The binder covered a surface of a YfiR family protein from Azonexaceae made of helices, neighbouring strands and short loops. It offered hydrophobic side chains for packing, interspersed with polar and charged groups.

Target sequence: MAARWHSLSSRLFLLLLLALQPWGHAYPQANNESQLKAAYLVNFLKYVDWPEATPTATICLFGRDTLGGYLAPYETRSIAGRELRIRRVTGPDQMGDCQLLFIPESEEARYGAVLRWVERLSVLTVSDAEIFTRQGGAIALVRAEGRLQFDINVAAVSAAGLKPSSQLMRLARVVIGAAK

Starting binder, a minibinder of 75 residues: SEEEFEERLEEAMERYEDLVDENFDEDSDDEELQNLIDQGLIKLAYVQVPDEPDEEALEEFIKHVDKLYDYVKNN

Co-folded model of the target and the binder:
């Protein structure tokens, strides 16, 4: 009986350990924070449900790419029953293939346009800018209390036709847009 | 076997969790400890995120947990 609790606890604890972030400056790993951000993106593919089953899950990277190299170890692997693909994208014509779209903080001026490009698509939008969820984005990766965490806008997730798991919801720092 | 893989992973995660719980202090100046904890989370994700067991990724995680243990034991 105790062994089953330890197994379940260990899987939930993985998500909690992802919340235990250092102050992120490591030599010779020049970018621990970017590696942790990449780990968050692939985990979101496990903990959000898309309405259509597809053989691939595509993470699309918009603008200046700081994560592509850190996503490479996951590429072509099966994650939640789907093969991971990574694409760099620059315009609306490319968004239809995306399951997750990462829009970096450096592209804040374009959030409005990019969010309009995907508003009728089943695309999970993610940014590393704290304000993103308050501007209509679905998930913001945020540094709080010395840790990398995430906020979630449930209204934006639902508007995209997506369903977040209860595990993901329990781990969010801030949940906005929740229905009554 | 798949069962042996899961048992080894569970054991390594428990060791890692215990080491972090006993030694992590968010106010600490110990940059190397924080780097070792970060690298542990990153390596653990390589084991857990893919659907298929990856023995090489698991061995790298176990090896890292041993490295973290040695660091905290000696510092």
């Amino acid at each position: 009986m105790a062994a089953r609790w330890h197994s379940l606890s260990s899987r939930l604890f993985l998500l909690l350990l992802l919340a235990l972030q250092p102050w992120g400056h490591a030599y010779p790993q020049a970018n621990n924070e970017s590696q942790l951000k990449a780990a968050y993106l692939v985990n979101f593919l496990k903990y959000v449900d898309w309405p259509e089953a597809t053989p691939t899950a595509t993470i699309c990277l918009f603008g200046r790419d700081t994560l592509g190299g850190y996503l490479a170890p996951y590429e072509t692997r099966s994650i939640a029953g789907r093969e991971l693909r990574i694409r760099r994208v620059t315009g609306p014509d490319q968004m239809g293939d995306c399951q997750l779209l990462f829009i970096p903080e450096s592209e804040e001026a374009r959030y409005g346009a990019v969010l309009r490009w995907v508003e009728r698509l089943s695309v999970l939008t993610v940014s590393d800018a704290e304000i993103f969820t308050r501007q209509g984005g679905a998930i913001a990766l945020v540094r709080a209390e010395g840790r990398l965490q995430f906020d979630i806008n449930v209204a934006a997730v639902s508007a995209a036709g997506l369903k977040p798991s209860s595990q993901l919801m329990r781990l969010a720092r801030v949940v906005i847009g929740a229905a009554k | 076997s798949e069962e042996e893989f899961e048992e080894r992973l569970e054991e390594a995660m428990e060791r890692y969790e215990d080491l972090v719980d006993e030694n992590f202090d968010e106010d600490s100046d110990d940059e190397e400890l924080q780097n070792l904890i970060d690298q542990g989370l990153i390596k653990l994700a390589y084991v857990q995120v893919p659907d298929e067991p990856d023995e090489e990724a698991l061995e790298e995680f176990i090896k890292h947990v041993d490295k973290l243990y040695d660091y905290v034991k000696n510092n």

The binder laid its second helix along target residues N32, Q35, L36, V42 and Y74, and the following loop ran beside the target's R77 to G81. All structures and changes in binding described here were computed from modelled interfaces, not measured. Each step mutated the binder and was compared with the running best, initially the starting design.

The first step, E31V, left predicted binding essentially unchanged and was not kept. The binder's E31, in the second helix, had only grazed the target's W23, and valine found no steady partner, so there seemed little to lose.

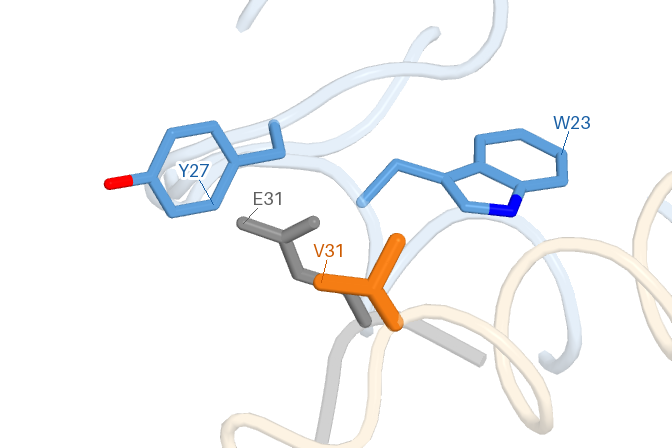
E31V near target W23 and Y27, with the old side chain gray, the new one orange and target residues blue. The close-ups each come from a single predicted structure, whose polar contacts are dashed; the text counts only contacts that most of the models share.

L41R gave a better predicted binder and became the running best. In the second helix, leucine had packed against the target's L20 and L36. Arginine lay against L18 and Q21 in a shifted pose, and binder Q34 no longer rested on target W23. A long side chain with a polar tip may have suited these mixed surroundings.

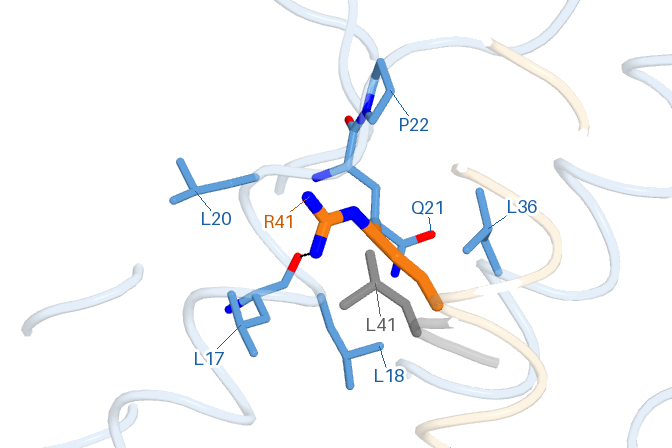
L41R with target L18, L20, Q21 and L36.

With Y46F, predicted affinity fell sharply, and the mutation was dropped. This second-helix tyrosine had packed on the target's P73 and Y74, whereas the variant could not be placed with confidence. Only a hydroxyl had been removed, which suggested that it mattered, although the packing contacts did not show why.

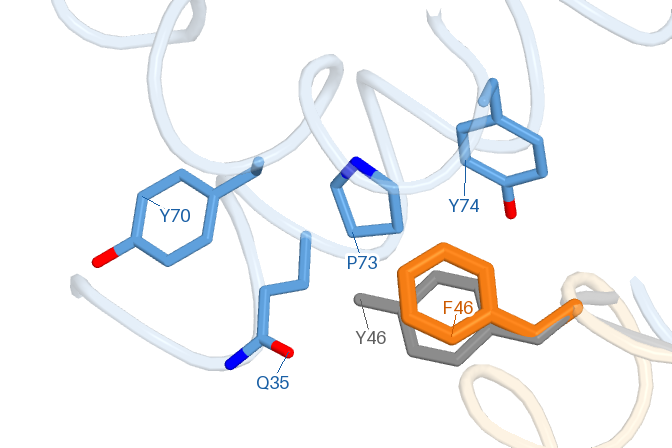
Y46F laid onto the earlier pose, near target P73 and Y74.

E14T scored about level with the running best and was set aside. The pose moved, but neither side chain at this first-helix position made lasting contact with the target.

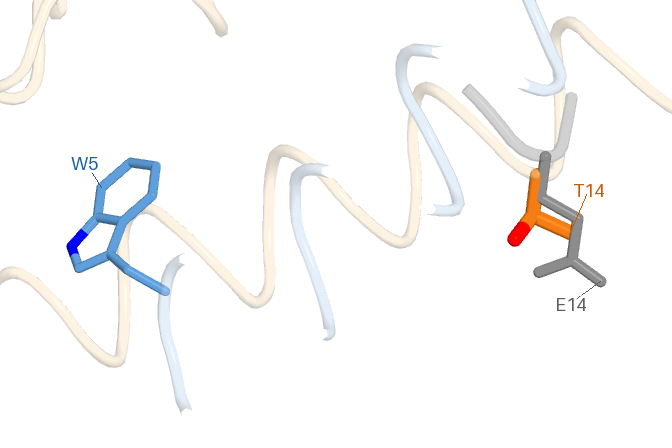
E14T with target W5.

R41W was predicted to bind worse, so arginine stayed. Tryptophan exchanged contacts with the target's L18 and Q21 for one with L16, and in the altered pose binder I42 lost its packing on target N32. The rigid ring probably fitted less readily than a flexible chain.

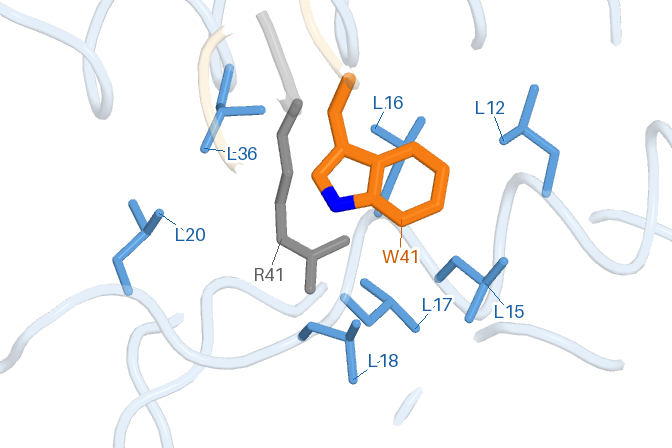
R41W among target L16, L18, L20 and L36.

Predicted binding was stronger with D38E, which joined the running best. Aspartate in the second helix had been resting against the target's N32. As the pose adjusted, glutamate kept that contact, hydrogen-bonded to N32, packed on L36 and formed a salt bridge with R143. One extra methylene apparently brought the same charge within reach of a partner.

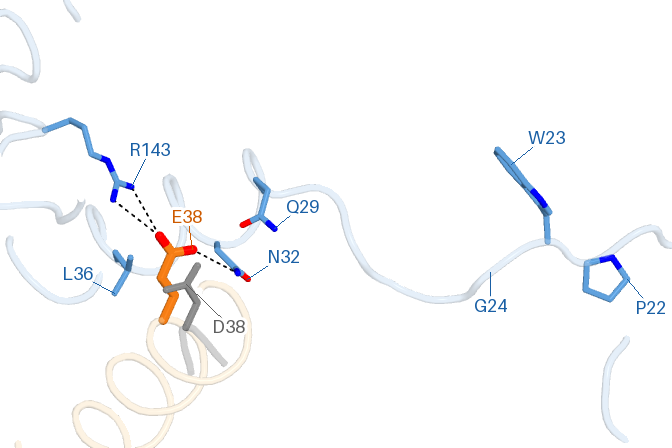
D38E with target N32, L36 and R143.

E26A, Q48S and P50F together raised predicted affinity, and all were carried forward. Alanine at loop position 26 still touched the target's E145 but removed a like charge from beside it. Serine at 48, in the second helix, preserved a backbone hydrogen bond to target K46. In the following loop, proline had touched only target R77, while phenylalanine also covered Y74 and I79.

The pose shifted, binder Y46 gained a hydrogen bond to target R77, and binder V49 traded target I79 for N43. Less repulsion and broader packing were both plausible benefits, but no single mutation could be credited.

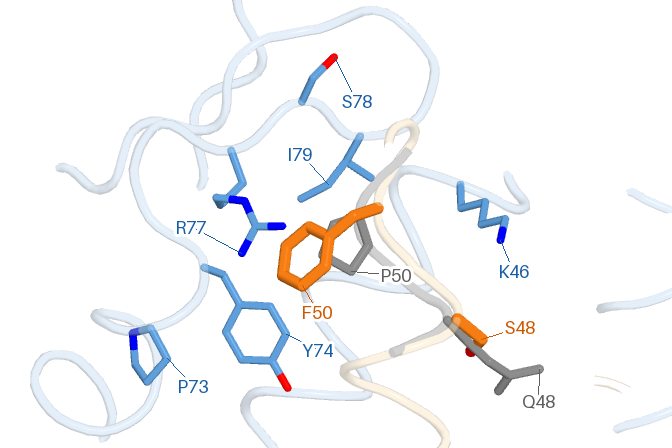
P50F and Q48S with target K46, Y74, R77 and I79.

The combination of R41W, F50L and D51Y was a far poorer predicted binder and was discarded. No reliable pose emerged. In the running best, the binder's R41 now packed on target L36 and hydrogen-bonded to Y40 and the backbone of L148, while its loop residue D51 bonded to target S78 and the backbone of A80 and G81. These interactions and F50's ring were disturbed at once, so the loss could not be apportioned.

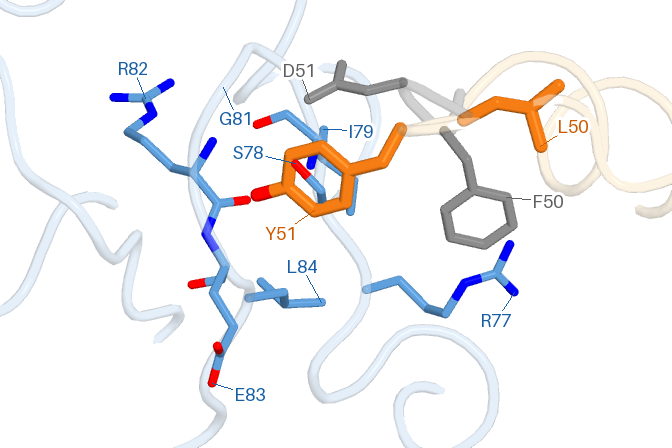
D51Y and F50L laid onto the earlier pose, beside target R77, S78, I79 and G81.

D54N weakened predicted binding and was not retained. This loop aspartate had formed a salt bridge with the target's R77, which asparagine merely brushed. The pose moved, and binder Y46 also lost its hydrogen bond to R77. Since the two side chains are similar in size, the charge was probably what counted.

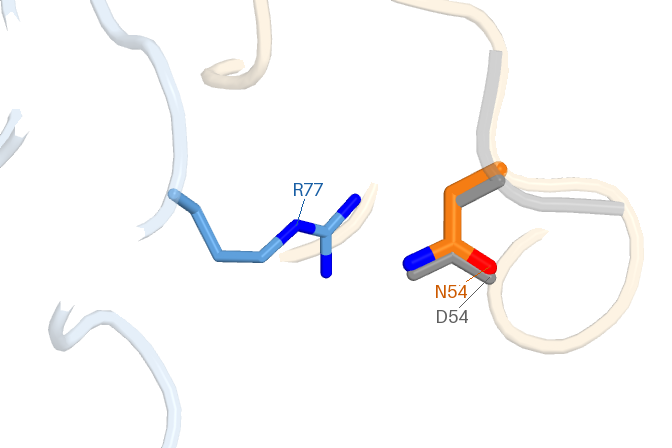
D54N with target R77.

D51E scored below the running best, leaving aspartate in place. In a shifted pose, glutamate kept the hydrogen bonds to the target's S78 and G81, but lost the one to A80's backbone and the packing on I79 and A80. The added length that had suited position 38 seemed to overshoot this close-fitting turn.

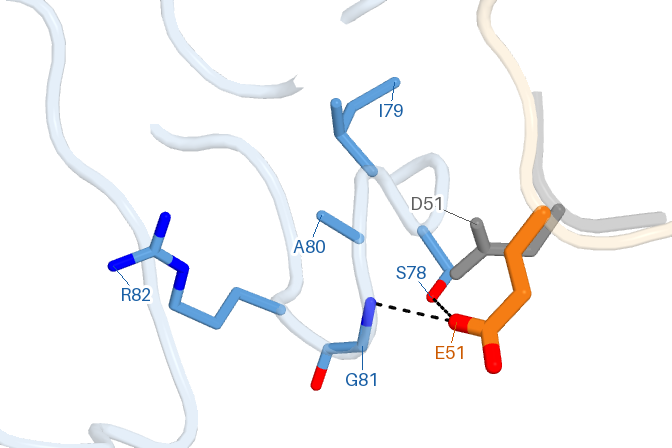
D51E beside target S78, I79, A80 and G81.

V49M made a poorer predicted binder and was rejected. Valine, late in the second helix, had packed on the target's V42, N43 and Y74. Methionine kept these partners, adding I79 and a backbone hydrogen bond to K46 as the pose changed. The contacts alone did not explain the decline, though the site may have preferred a compact side chain.

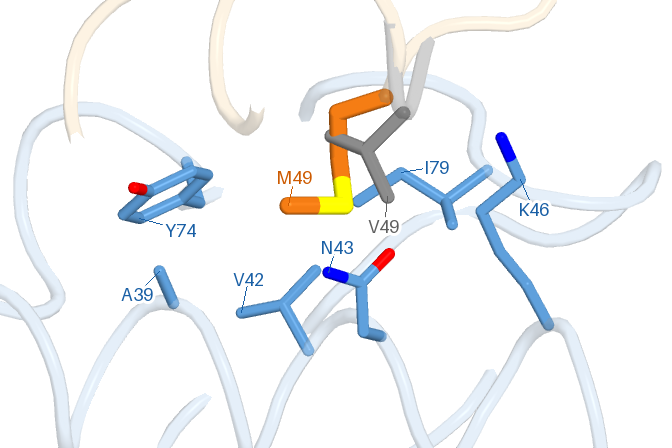
V49M among target V42, N43, K46, Y74 and I79.

Predicted binding was much weaker after I42N, which was also left behind. The second-helix isoleucine had nestled against the target's N32, Q35 and L36, and its replacement left the pose uncertain. A polar amide was probably a poor substitute for that hydrophobic packing.

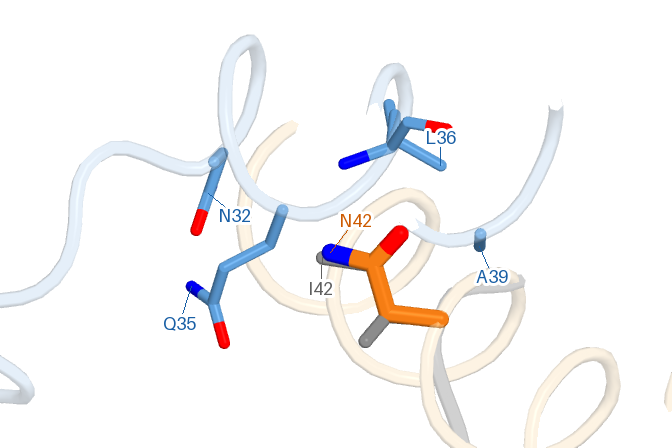
I42N laid onto the earlier pose, near target N32, Q35 and L36.

Q39E, Y46F and V49F, made together, scored far below the running best and were not adopted. The model found no convincing placement. Binder Q39, in the second helix, had hydrogen-bonded to target N32, and binder Y46 to target R77 and the backbone of P73, bonds that phenylalanine's side chain cannot make. Y46F had already been costly alone, so little could be learned about its companions here.

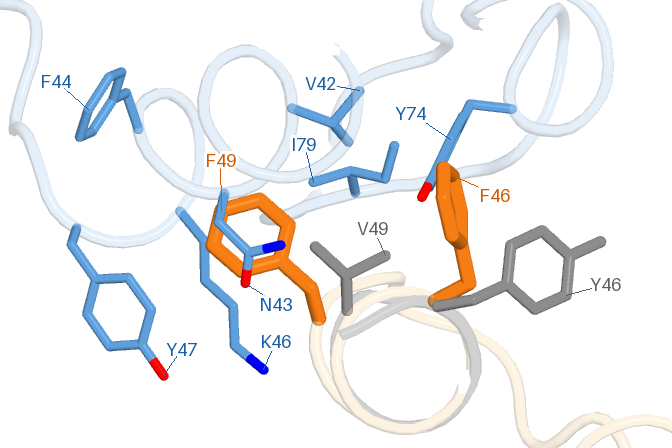
V49F and Y46F laid onto the earlier pose, with target V42, N43, K46 and Y74.

Combining N35F, F50W and D51Y lowered predicted affinity steeply, and the running best stood. Again the pose was unresolved. Phenylalanine removed the second-helix amide that had hydrogen-bonded to target N32, while both loop positions grew bulkier beside the target's R77 to G81. Lost hydrogen bonds, crowding or both could have been responsible.

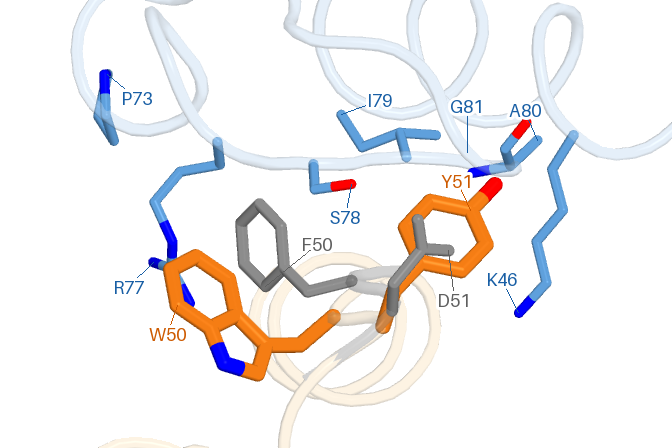
D51Y and F50W laid onto the earlier pose, along target R77 to G81.

A variant with F24L, Y46E and S48Q was predicted to bind far worse and was dropped. The binder's loop residue F24 had skimmed target E145 and G146, whereas leucine made no steady contact. Glutamine at 48 kept the backbone bond to target K46. Glutamate at 46 packed on and hydrogen-bonded to target Y74 but lost P73 and R77.

In the changed pose, binder A26 left target E145, E38 lost its hydrogen bond to target N32, and V49 left target Y74. Replacing the tyrosine was the likeliest cause, although this step did not isolate it.

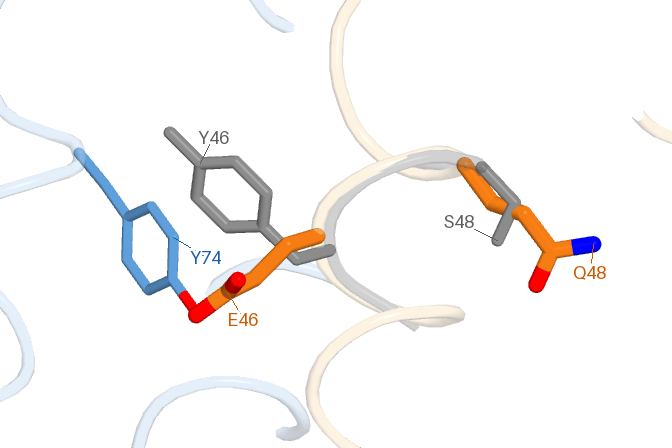
Y46E and S48Q with target Y74, the old binder laid onto the new pose.

V49F alone gave a much poorer predicted binder and was not kept. Valine's packing on the target's V42, N43 and Y74 gave way to no dependable pose. Taken with the methionine result, this suggested a pocket with little spare room.

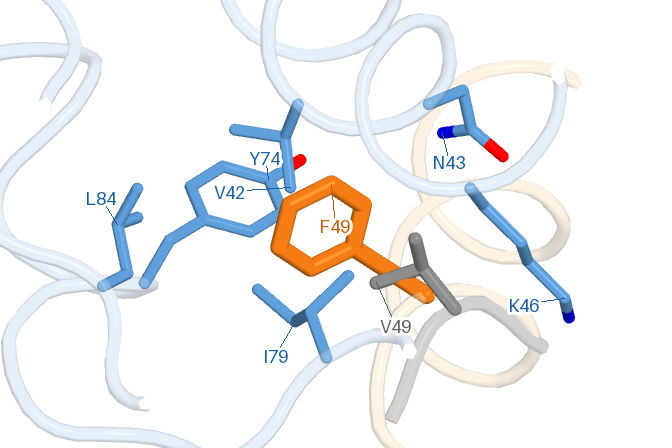
V49F laid onto the earlier pose, among target V42, N43, Y74 and I79.

The best design overall carried E26A, D38E, L41R, Q48S and P50F. It was predicted to bind far better than the start, with a confidently modelled interface.

Final binder: SEEEFEERLEEAMERYEDLVDENFDADSDDEELQNLIEQGRIKLAYVSVFDEPDEEALEEFIKHVDKLYDYVKNN

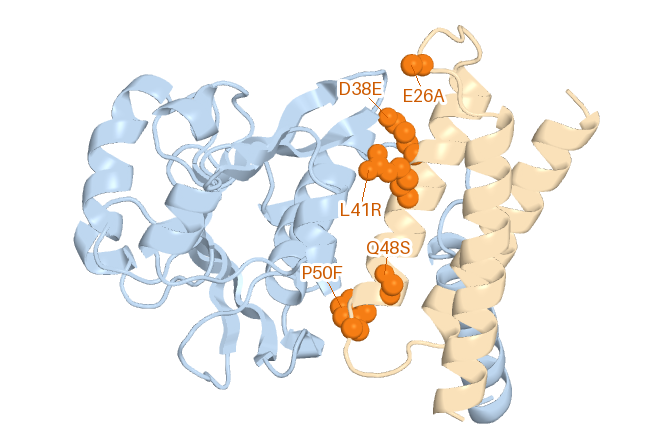
The whole final complex, with the target pale blue, the binder pale orange and side chains that differ from the start as orange spheres.

Along the binder's second helix, the predictions favored glutamate at 38 to reach target R143, arginine at 41 to engage target Y40 and L148, and hydrophobic isoleucine at 42 against target L36. They also favored tyrosine, with its hydroxyl, at 46 beside target P73 and R77, and compact valine at 49 against target V42 and Y74. In the following loop, they favored a short aspartate at 51 for the target's S78 to G81 turn and a negative charge at 54 for target R77.

Phenylalanine at binder position 50, serine at 48 and alanine at 26 were supported only as a group, and the amides at 35 and 39 that bonded to target N32 were never tested singly. Binder positions 14 and 31 mattered little in the mutations tried. The changes to avoid, by these predictions, were tryptophan at 41, a polar amide at 42, loss of the hydroxyl at 46, extra bulk at 49, extra length at 51 and loss of the charge at 54.